The target is an HPt domain-containing protein from Planctomycetota.

Target sequence: MAGLTADQRQRFSAALTRLDGDEDTLVMLAEMVTEDAPTMVAQLESEIDSGKLEDVAQTGHALKGLLSTFETGQPVSDLQPIIEAARSGDSGEVAVLFKSAQPRLRELVSEIGNLS

Starting antibody Fv, with VH and VL each numbered sequentially: VH: QVQLVQSGAEVKKPGASVKVSCKGSGYKFIVSYMHWVRQAPGQRLEWIGEIFAFSGEAKYNQKFKGRVTLTVDISASTAYMELSSLRSEDTAVYYCARGGRSFRRRKILEIWGQGTLVTVSS VL: DVVMTQSPLSLPVTPGEPASISCRSSQSLLNSLGNGFLNWYLQKPGQSPQLLIYGVSNRASGVPDRFSGSGSGTDFTLKISRVEAEDVGVYYCMQSSFEPLTFGQGTKVEIK

This is the structural model for those sequences.
Amino acid sequence: MAGLTADQRQRFSAALTRLDGDEDTLVMLAEMVTEDAPTMVAQLESEIDSGKLEDVAQTGHALKGLLSTFETGQPVSDLQPIIEAARSGDSGEVAVLFKSAQPRLRELVSEIGNLS
Amino acid sequence: QVQLVQSGAEVKKPGASVKVSCKGSGYKFIVSYMHWVRQAPGQRLEWIGEIFAFSGEAKYNQKFKGRVTLTVDISASTAYMELSSLRSEDTAVYYCARGGRSFRRRKILEIWGQGTLVTVSS
Amino acid sequence: DVVMTQSPLSLPVTPGEPASISCRSSQSLLNSLGNGFLNWYLQKPGQSPQLLIYGVSNRASGVPDRFSGSGSGTDFTLKISRVEAEDVGVYYCMQSSFEPLTFGQGTKVEIK
Repeated sequence: MAGLTADQRQRFSAALTRLDGDEDTLVMLAEMVTEDAPTMVAQLESEIDSGKLEDVAQTGHALKGLLSTFETGQPVSDLQPIIEAARSGDSGEVAVLFKSAQPRLRELVSEIGNLS
Repeated sequence: QVQLVQSGAEVKKPGASVKVSCKGSGYKFIVSYMHWVRQAPGQRLEWIGEIFAFSGEAKYNQKFKGRVTLTVDISASTAYMELSSLRSEDTAVYYCARGGRSFRRRKILEIWGQGTLVTVSS
Repeated sequence: DVVMTQSPLSLPVTPGEPASISCRSSQSLLNSLGNGFLNWYLQKPGQSPQLLIYGVSNRASGVPDRFSGSGSGTDFTLKISRVEAEDVGVYYCMQSSFEPLTFGQGTKVEIK
């Protein structure tokens, strides 16, 4: 089995600590996330662009739960203000917050995808 | 081969608690969602809750008002459902079921245990 | 809670003939997160439930192609193109779009 790189171990060191260093399990968790996360980020963007705020809140909540396996801070934590703004009906604030978070969310999804 | 094997039947008095076990084999337990479902005589199937083995985070059907606790023992590849303050209407067969192998499919109950009859009578 | 309503509740069949079971939800099961909204299970006599169909129309592994699912929104159908004796049991639909997950009442299929 191929091991993780040193950079990957450093990037996901908190998740690895929760797994007692079990890299095979981290890769299996990454496979679980990788099937859905890219589509969910694209879906969230489409919902924001269409002003479908109830859907934004639902997709944002699901995406936050999914990515929290690997990261509990930014950019995952940035999803909560987006969810709250969507629930408040503030489409302008949702768009601003998502534009700010989007590049780092896509980078995180890519980093998780590279584990498998 | 993926299997879920549950603990044996239980007879309990009203007010007691029961803890049903569900041991998974043939797959990586820690990366799975386990669901619990019950079927009382003459009633439809009823979802109790789910737990993600990695995080230990559980979600519950609010109908059970905090009477149910879901836990896992990762080293034993075993999930547990504990139901407290038992009533006669809790008499049912209790099933564990593993969710699908992706986050999107986590709520598709793909593999079921054999069921555990819990009888609550005086 | 989303209410799932099956019809008929009892379905006597002759082997070799088709069967059809309807399932309706009290609200649309379409959401923004993908498929997996409506699933079908079979509980054969004395057994635990087994998955037949997931995501409306996808057969689970090992399920014969005489079983098919269709529908959208609030109206869903399970069809058995040619019923066999091993198909007897209670069929349940289940929605997984909303928590709590909810099941239909069941449709008992039996040989007449």

All structures and binding outcomes here are predictions from modeled complexes, not measurements.

The first step combines VH Y33S, VH S55F and VL S32T, and comes out far behind the starting design in the prediction. Beforehand, VH Y33 rests against target M32, while VH S55 has no consistent partner. VL S32 lies against target D55 and hydrogen-bonds to E47 and, through its backbone, to Q43. The variant cannot be placed reliably on the target, so the contacts cannot say which swap is responsible. The starting design remains the template, the best version so far, on which the next step builds.

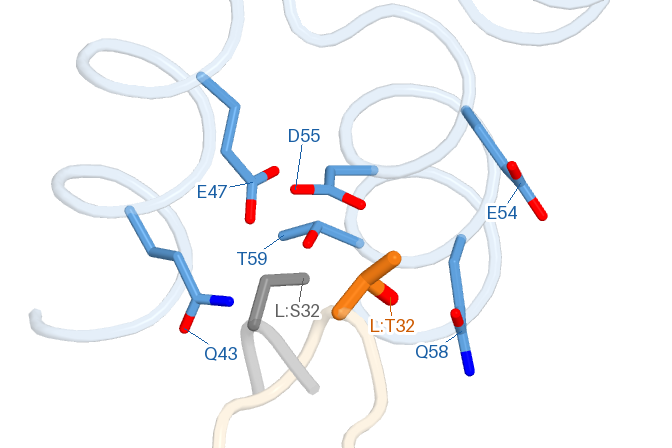
VL S32T near target Q43, E47 and D55, with the old side chain gray, the new one orange and target residues blue. The close-ups each come from a single predicted structure, whose polar contacts are dashed; the text counts only contacts that most of the models share.

VH V31A, in CDR-H1, leaves predicted binding about the same. Valine touches target M28 and L29, whereas the shorter alanine reaches only M28. Elsewhere, VH F103 gains a backbone hydrogen bond with target M32 and VH F54 loses contact with target R18. These changes may offset one another, and the template keeps valine.

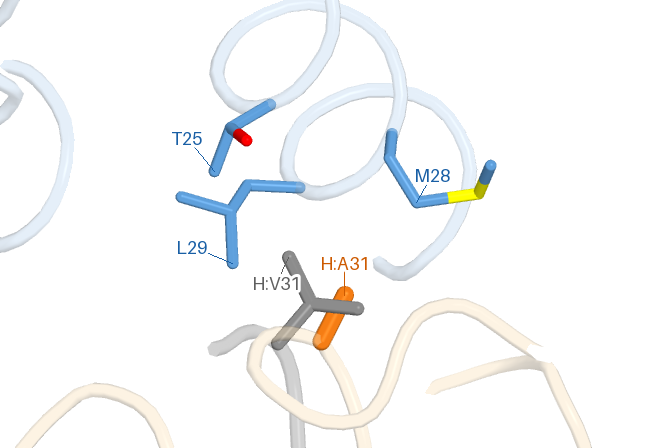
VH V31A beside target T25, M28 and L29.

Together, VH R104L and VL F98R are computed to be favorable, and both enter the template. In CDR-H3, leucine gives up the arginine's salt bridge to target D36 but keeps the backbone hydrogen bond and settles against D36, T39 and M40. Neighboring VH F103 gains contact with target M32. VL position 98 has no stable contact before or after, so better nonpolar packing by CDR-H3 is a plausible explanation, although neither swap is tested alone.

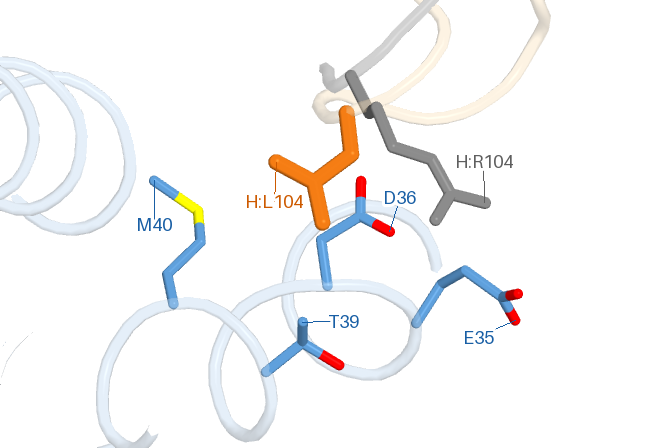
VH R104L with target E35, D36, T39 and M40.

Pairing VH F54R with VL L33G gives a design predicted to bind much more weakly. In the template, VH F54 sits against target L19, L29 and T69, and VL L33 against target Q43. The variant yields no trustworthy bound arrangement. A charge in a largely nonpolar patch could be costly, as could a glycine that removes packing and loosens CDR-L1. Neither swap is kept.

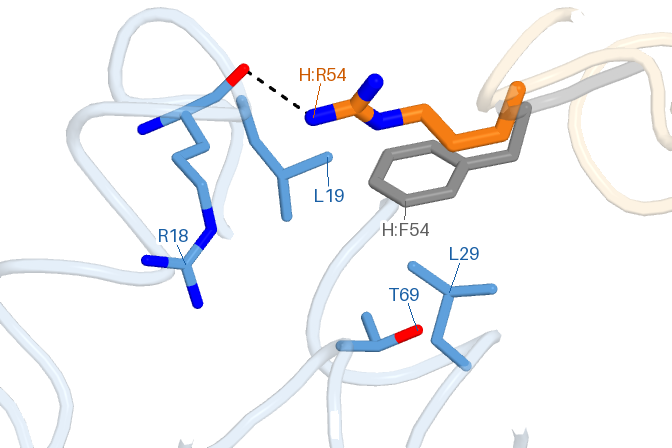
VH F54R and target R18, L19, L29 and T69.

VH F103W is inferior by the score and is set aside. The phenylalanine nestles among target M32, D36, M40, A62 and L66, with its backbone hydrogen-bonded to D36. Tryptophan preserves all of this except the M32 contact, which suggests that the larger ring fits this helical surface less well.

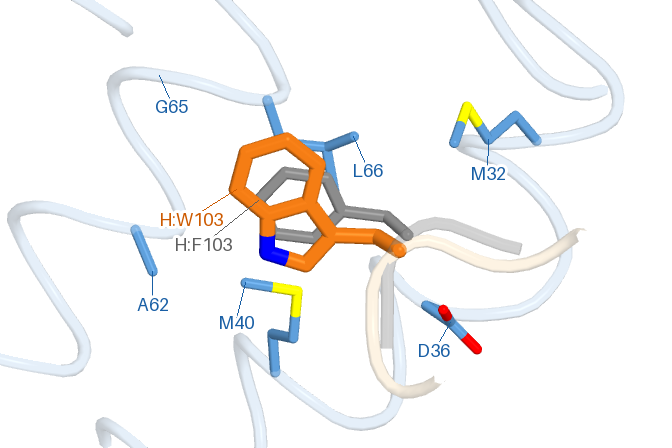
VH F103W among target M32, D36, M40, A62 and L66.

In CDR-H2, VH F54V comes out ahead in the prediction and is carried forward. Where phenylalanine spans target L19, L29 and T69, valine meets only L29, so the contacts alone do not explain the gain. A compact nonpolar side chain may simply be easier to accommodate here.

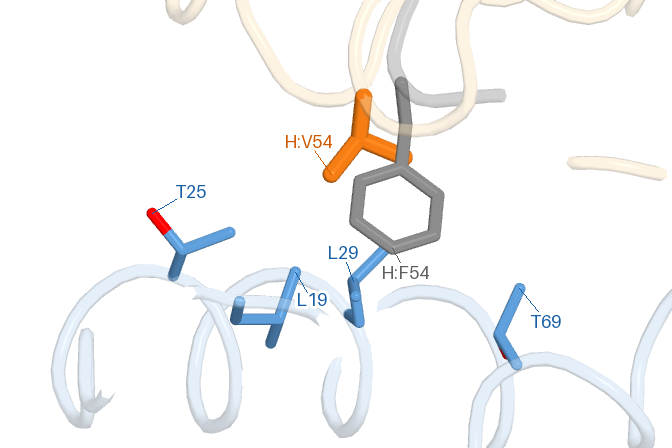
VH F54V near target L19, T25, L29 and T69.

With VH F52W, the design is predicted to bind more tightly and becomes the template. Phenylalanine only grazes target L29, M32 and T69; tryptophan does the same and also brushes G65. Meanwhile, VH K28 gains a salt bridge to target D22 and a hydrogen bond to T25, and VH V54 loses its contact with target L29. The benefit may come from broader coverage by the indole or from a shift in how the neighboring loops sit.

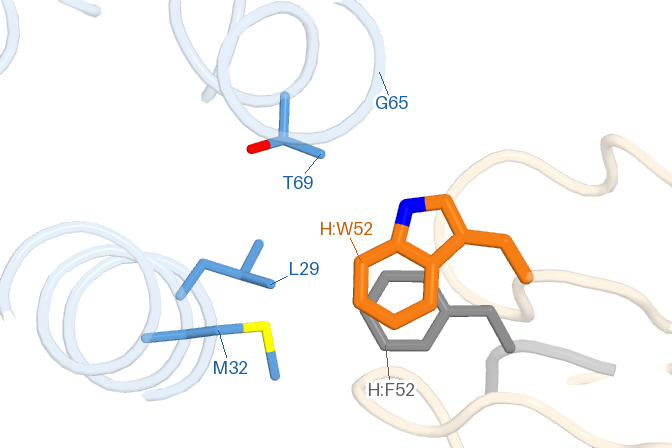
VH F52W beside target L29, M32, G65 and T69.

VH S102D is computed to be strongly unfavorable. Serine lies at the fringe of target E35 and D36, and aspartate puts a negative charge close to both. Repulsion between the carboxylates is the likely cause, and serine stays.

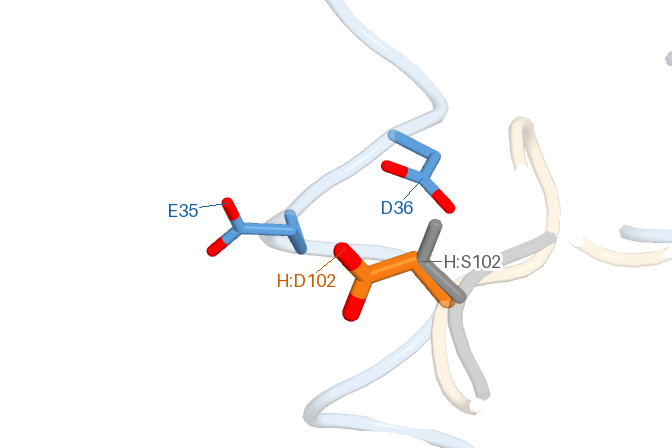
VH S102D next to target E35 and D36.

The CDR-L3 swap VL S97R is superior by the score and joins the template. The backbone hydrogen bond to target Q58 persists, and the long, positive side chain adds a salt bridge to D55. Adjacent VL R98 now also touches target E54. Charge complementarity with this acidic stretch of helix probably accounts for the improvement.

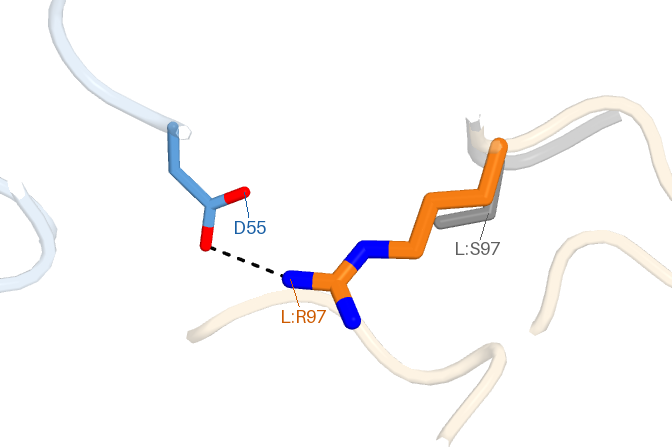
VL S97R with target D55.

The next step, VH R101K with VH F103Y, falls behind in the prediction and is dropped. Lysine skims target M32, as arginine does, and also D36. Tyrosine retains target D36, M40 and A62 but loses M32 and L66. Beside it, VH L104 loses its backbone hydrogen bond to target D36 and its packing against D36 and T39. The added hydroxyl may suit this mostly nonpolar site poorly, though the lysine's share cannot be separated out.

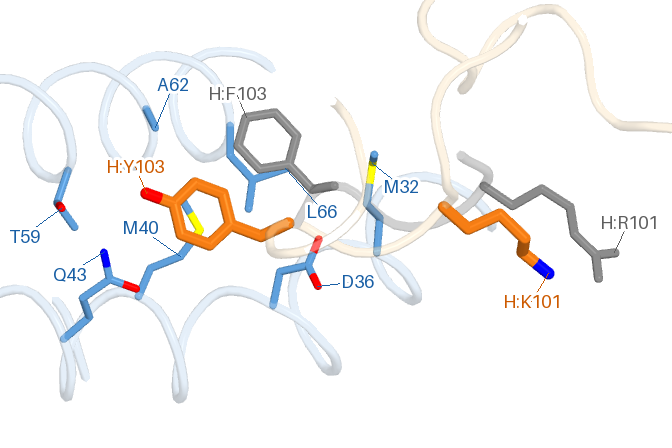
VH F103Y and VH R101K with target M32, D36, M40, A62 and L66.

Much weaker binding is predicted for VH R106I, so the template keeps arginine. Direct contact is marginal either way, with target A62 for arginine and M32 for isoleucine. The surroundings change more: VH W52 trades target L66 and T69 for L29, VH F103 loses target M32, and VL N31 gains a hydrogen bond to target Q43. The arginine may help position CDR-H3, or its charge may suit the acidic target surface.

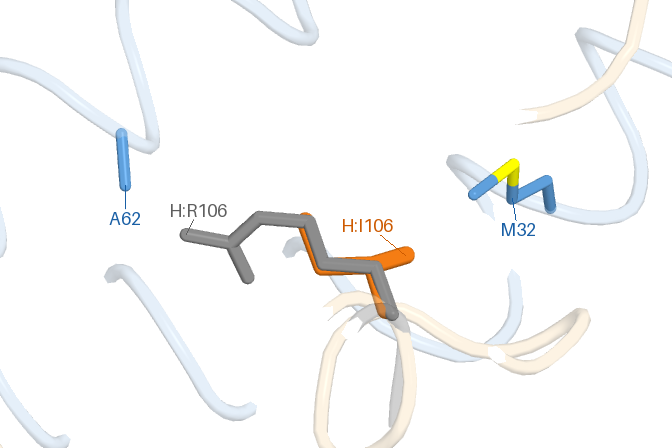
VH R106I near target M32 and A62.

VH F103V is far inferior by the score and is not kept. Valine holds the backbone bond to target D36 and still touches D36, M40 and L66, but misses M32 and A62. VH L104 also loses its backbone bond to target D36, while VH W52 picks up target G65. A short, branched side chain seems unable to fill the space that the ring occupies.

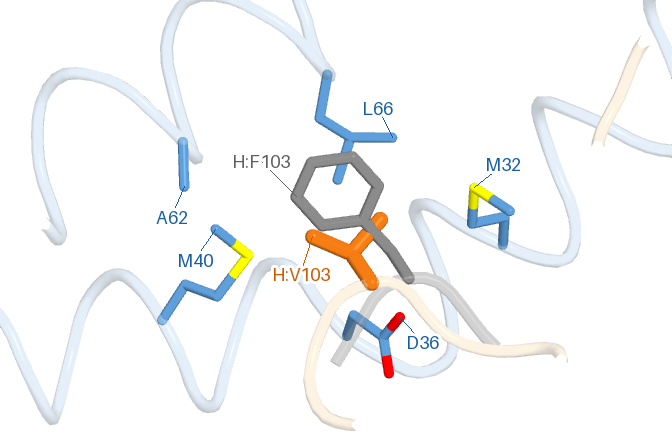
VH F103V among target M32, D36, M40, A62 and L66.

The combination of VH Y33F, VL N31D and VL F37Y comes out ahead in the prediction, and all three pass into the template. VH position 33 has no lasting contact with either ring. In CDR-L1, VL D31 turns a glancing contact with target Q43 into a hydrogen bond, and VL Y37 now just reaches the same glutamine. VH S102 also gains a hydrogen bond to target D36. The added polar contacts may help, but this step cannot assign credit.

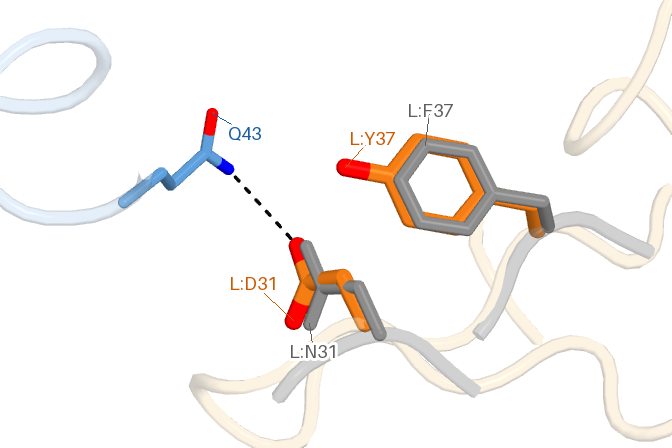
VL N31D and VL F37Y around target Q43.

VH K28P is computed to be roughly neutral, and lysine stays. Both residues lean on target M28, and with proline VH W52 gains contact with target L29. The lysine's salt bridge to target D22 is already absent in this template, which fits the idea that its charge contributes little.

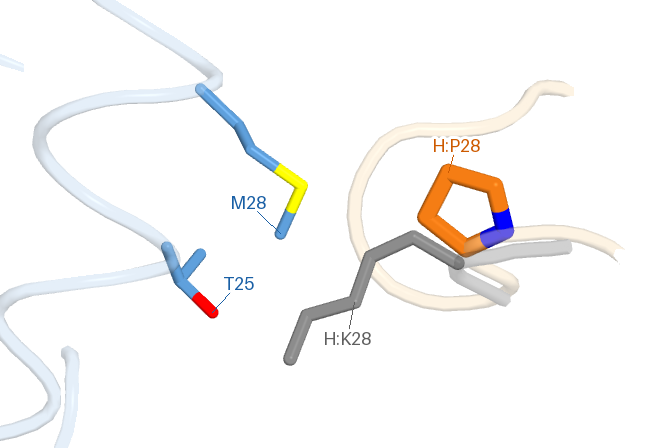
VH K28P beside target T25 and M28.

The prediction puts VH F103L far behind the template, which stays unchanged. Leucine keeps the backbone bond to target D36 and the contacts with D36, M40, A62 and L66. However, it loses M32, and the hydrogen bond from VH S102 to target D36 disappears. Nonpolar character alone appears insufficient, and the ring's flat shape and reach probably matter.

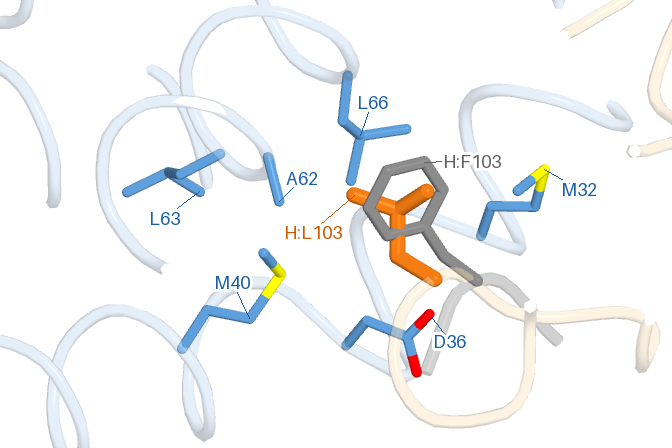
VH F103L with target M32, D36, M40, A62 and L66.

VL D31N, which restores the starting asparagine, is about level with the template by the score, and aspartate is retained. The hydrogen bond to target Q43 fades to a light touch at no evident cost. The earlier three-swap gain therefore probably owes more to VH Y33F, VL F37Y or both.

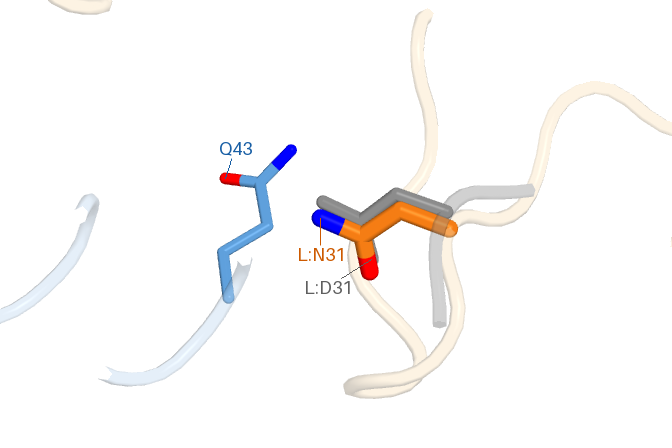
VL D31N next to target Q43.

The best design overall carries VH Y33F, F52W, F54V and R104L, with VL N31D, F37Y, S97R and F98R. Its interface is modeled with confidence, and it is predicted to bind far more tightly than the starting design.

Final sequences: VH: QVQLVQSGAEVKKPGASVKVSCKGSGYKFIVSFMHWVRQAPGQRLEWIGEIWAVSGEAKYNQKFKGRVTLTVDISASTAYMELSSLRSEDTAVYYCARGGRSFLRRKILEIWGQGTLVTVSS VL: DVVMTQSPLSLPVTPGEPASISCRSSQSLLDSLGNGYLNWYLQKPGQSPQLLIYGVSNRASGVPDRFSGSGSGTDFTLKISRVEAEDVGVYYCMQSRREPLTFGQGTKVEIK

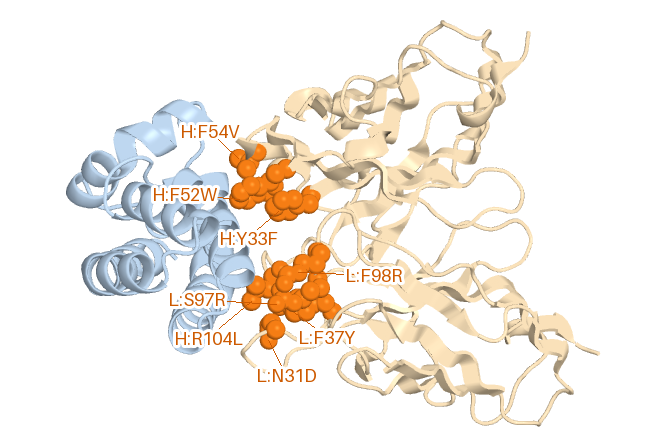
The final complex, with the target pale blue, the binder pale orange and side chains that differ from the start as orange spheres.

Against this target, the predictions favor a CDR-H3 anchored by phenylalanine at VH 103, among target M32, D36, M40, A62 and L66. Every variant that replaces it loses the M32 contact and falls behind, the aliphatic ones furthest. The preferred neighbors are a neutral serine at VH 102 and a leucine at VH 104, the latter tested only alongside VL F98R. All three positions hydrogen-bond to target D36.

In CDR-H2, the models prefer a large aromatic at VH 52, against target L66 and T69, and a compact nonpolar residue at VH 54, against target L29. In CDR-L3 they favor positive charge, with VL R97 and R98 facing the stretch that holds target E54, D55 and Q58. VH 28, VH 31 and VL 31 tolerate the swaps tried.

The predictions argue against an acidic side chain near target E35 and D36, and against exchanging VH R106 for isoleucine, however slight its direct contact. Arginine at VH 54, glycine at VL 33 and the trio of VH Y33S, VH S55F and VL S32T also warrant caution, although they are tested only in combinations.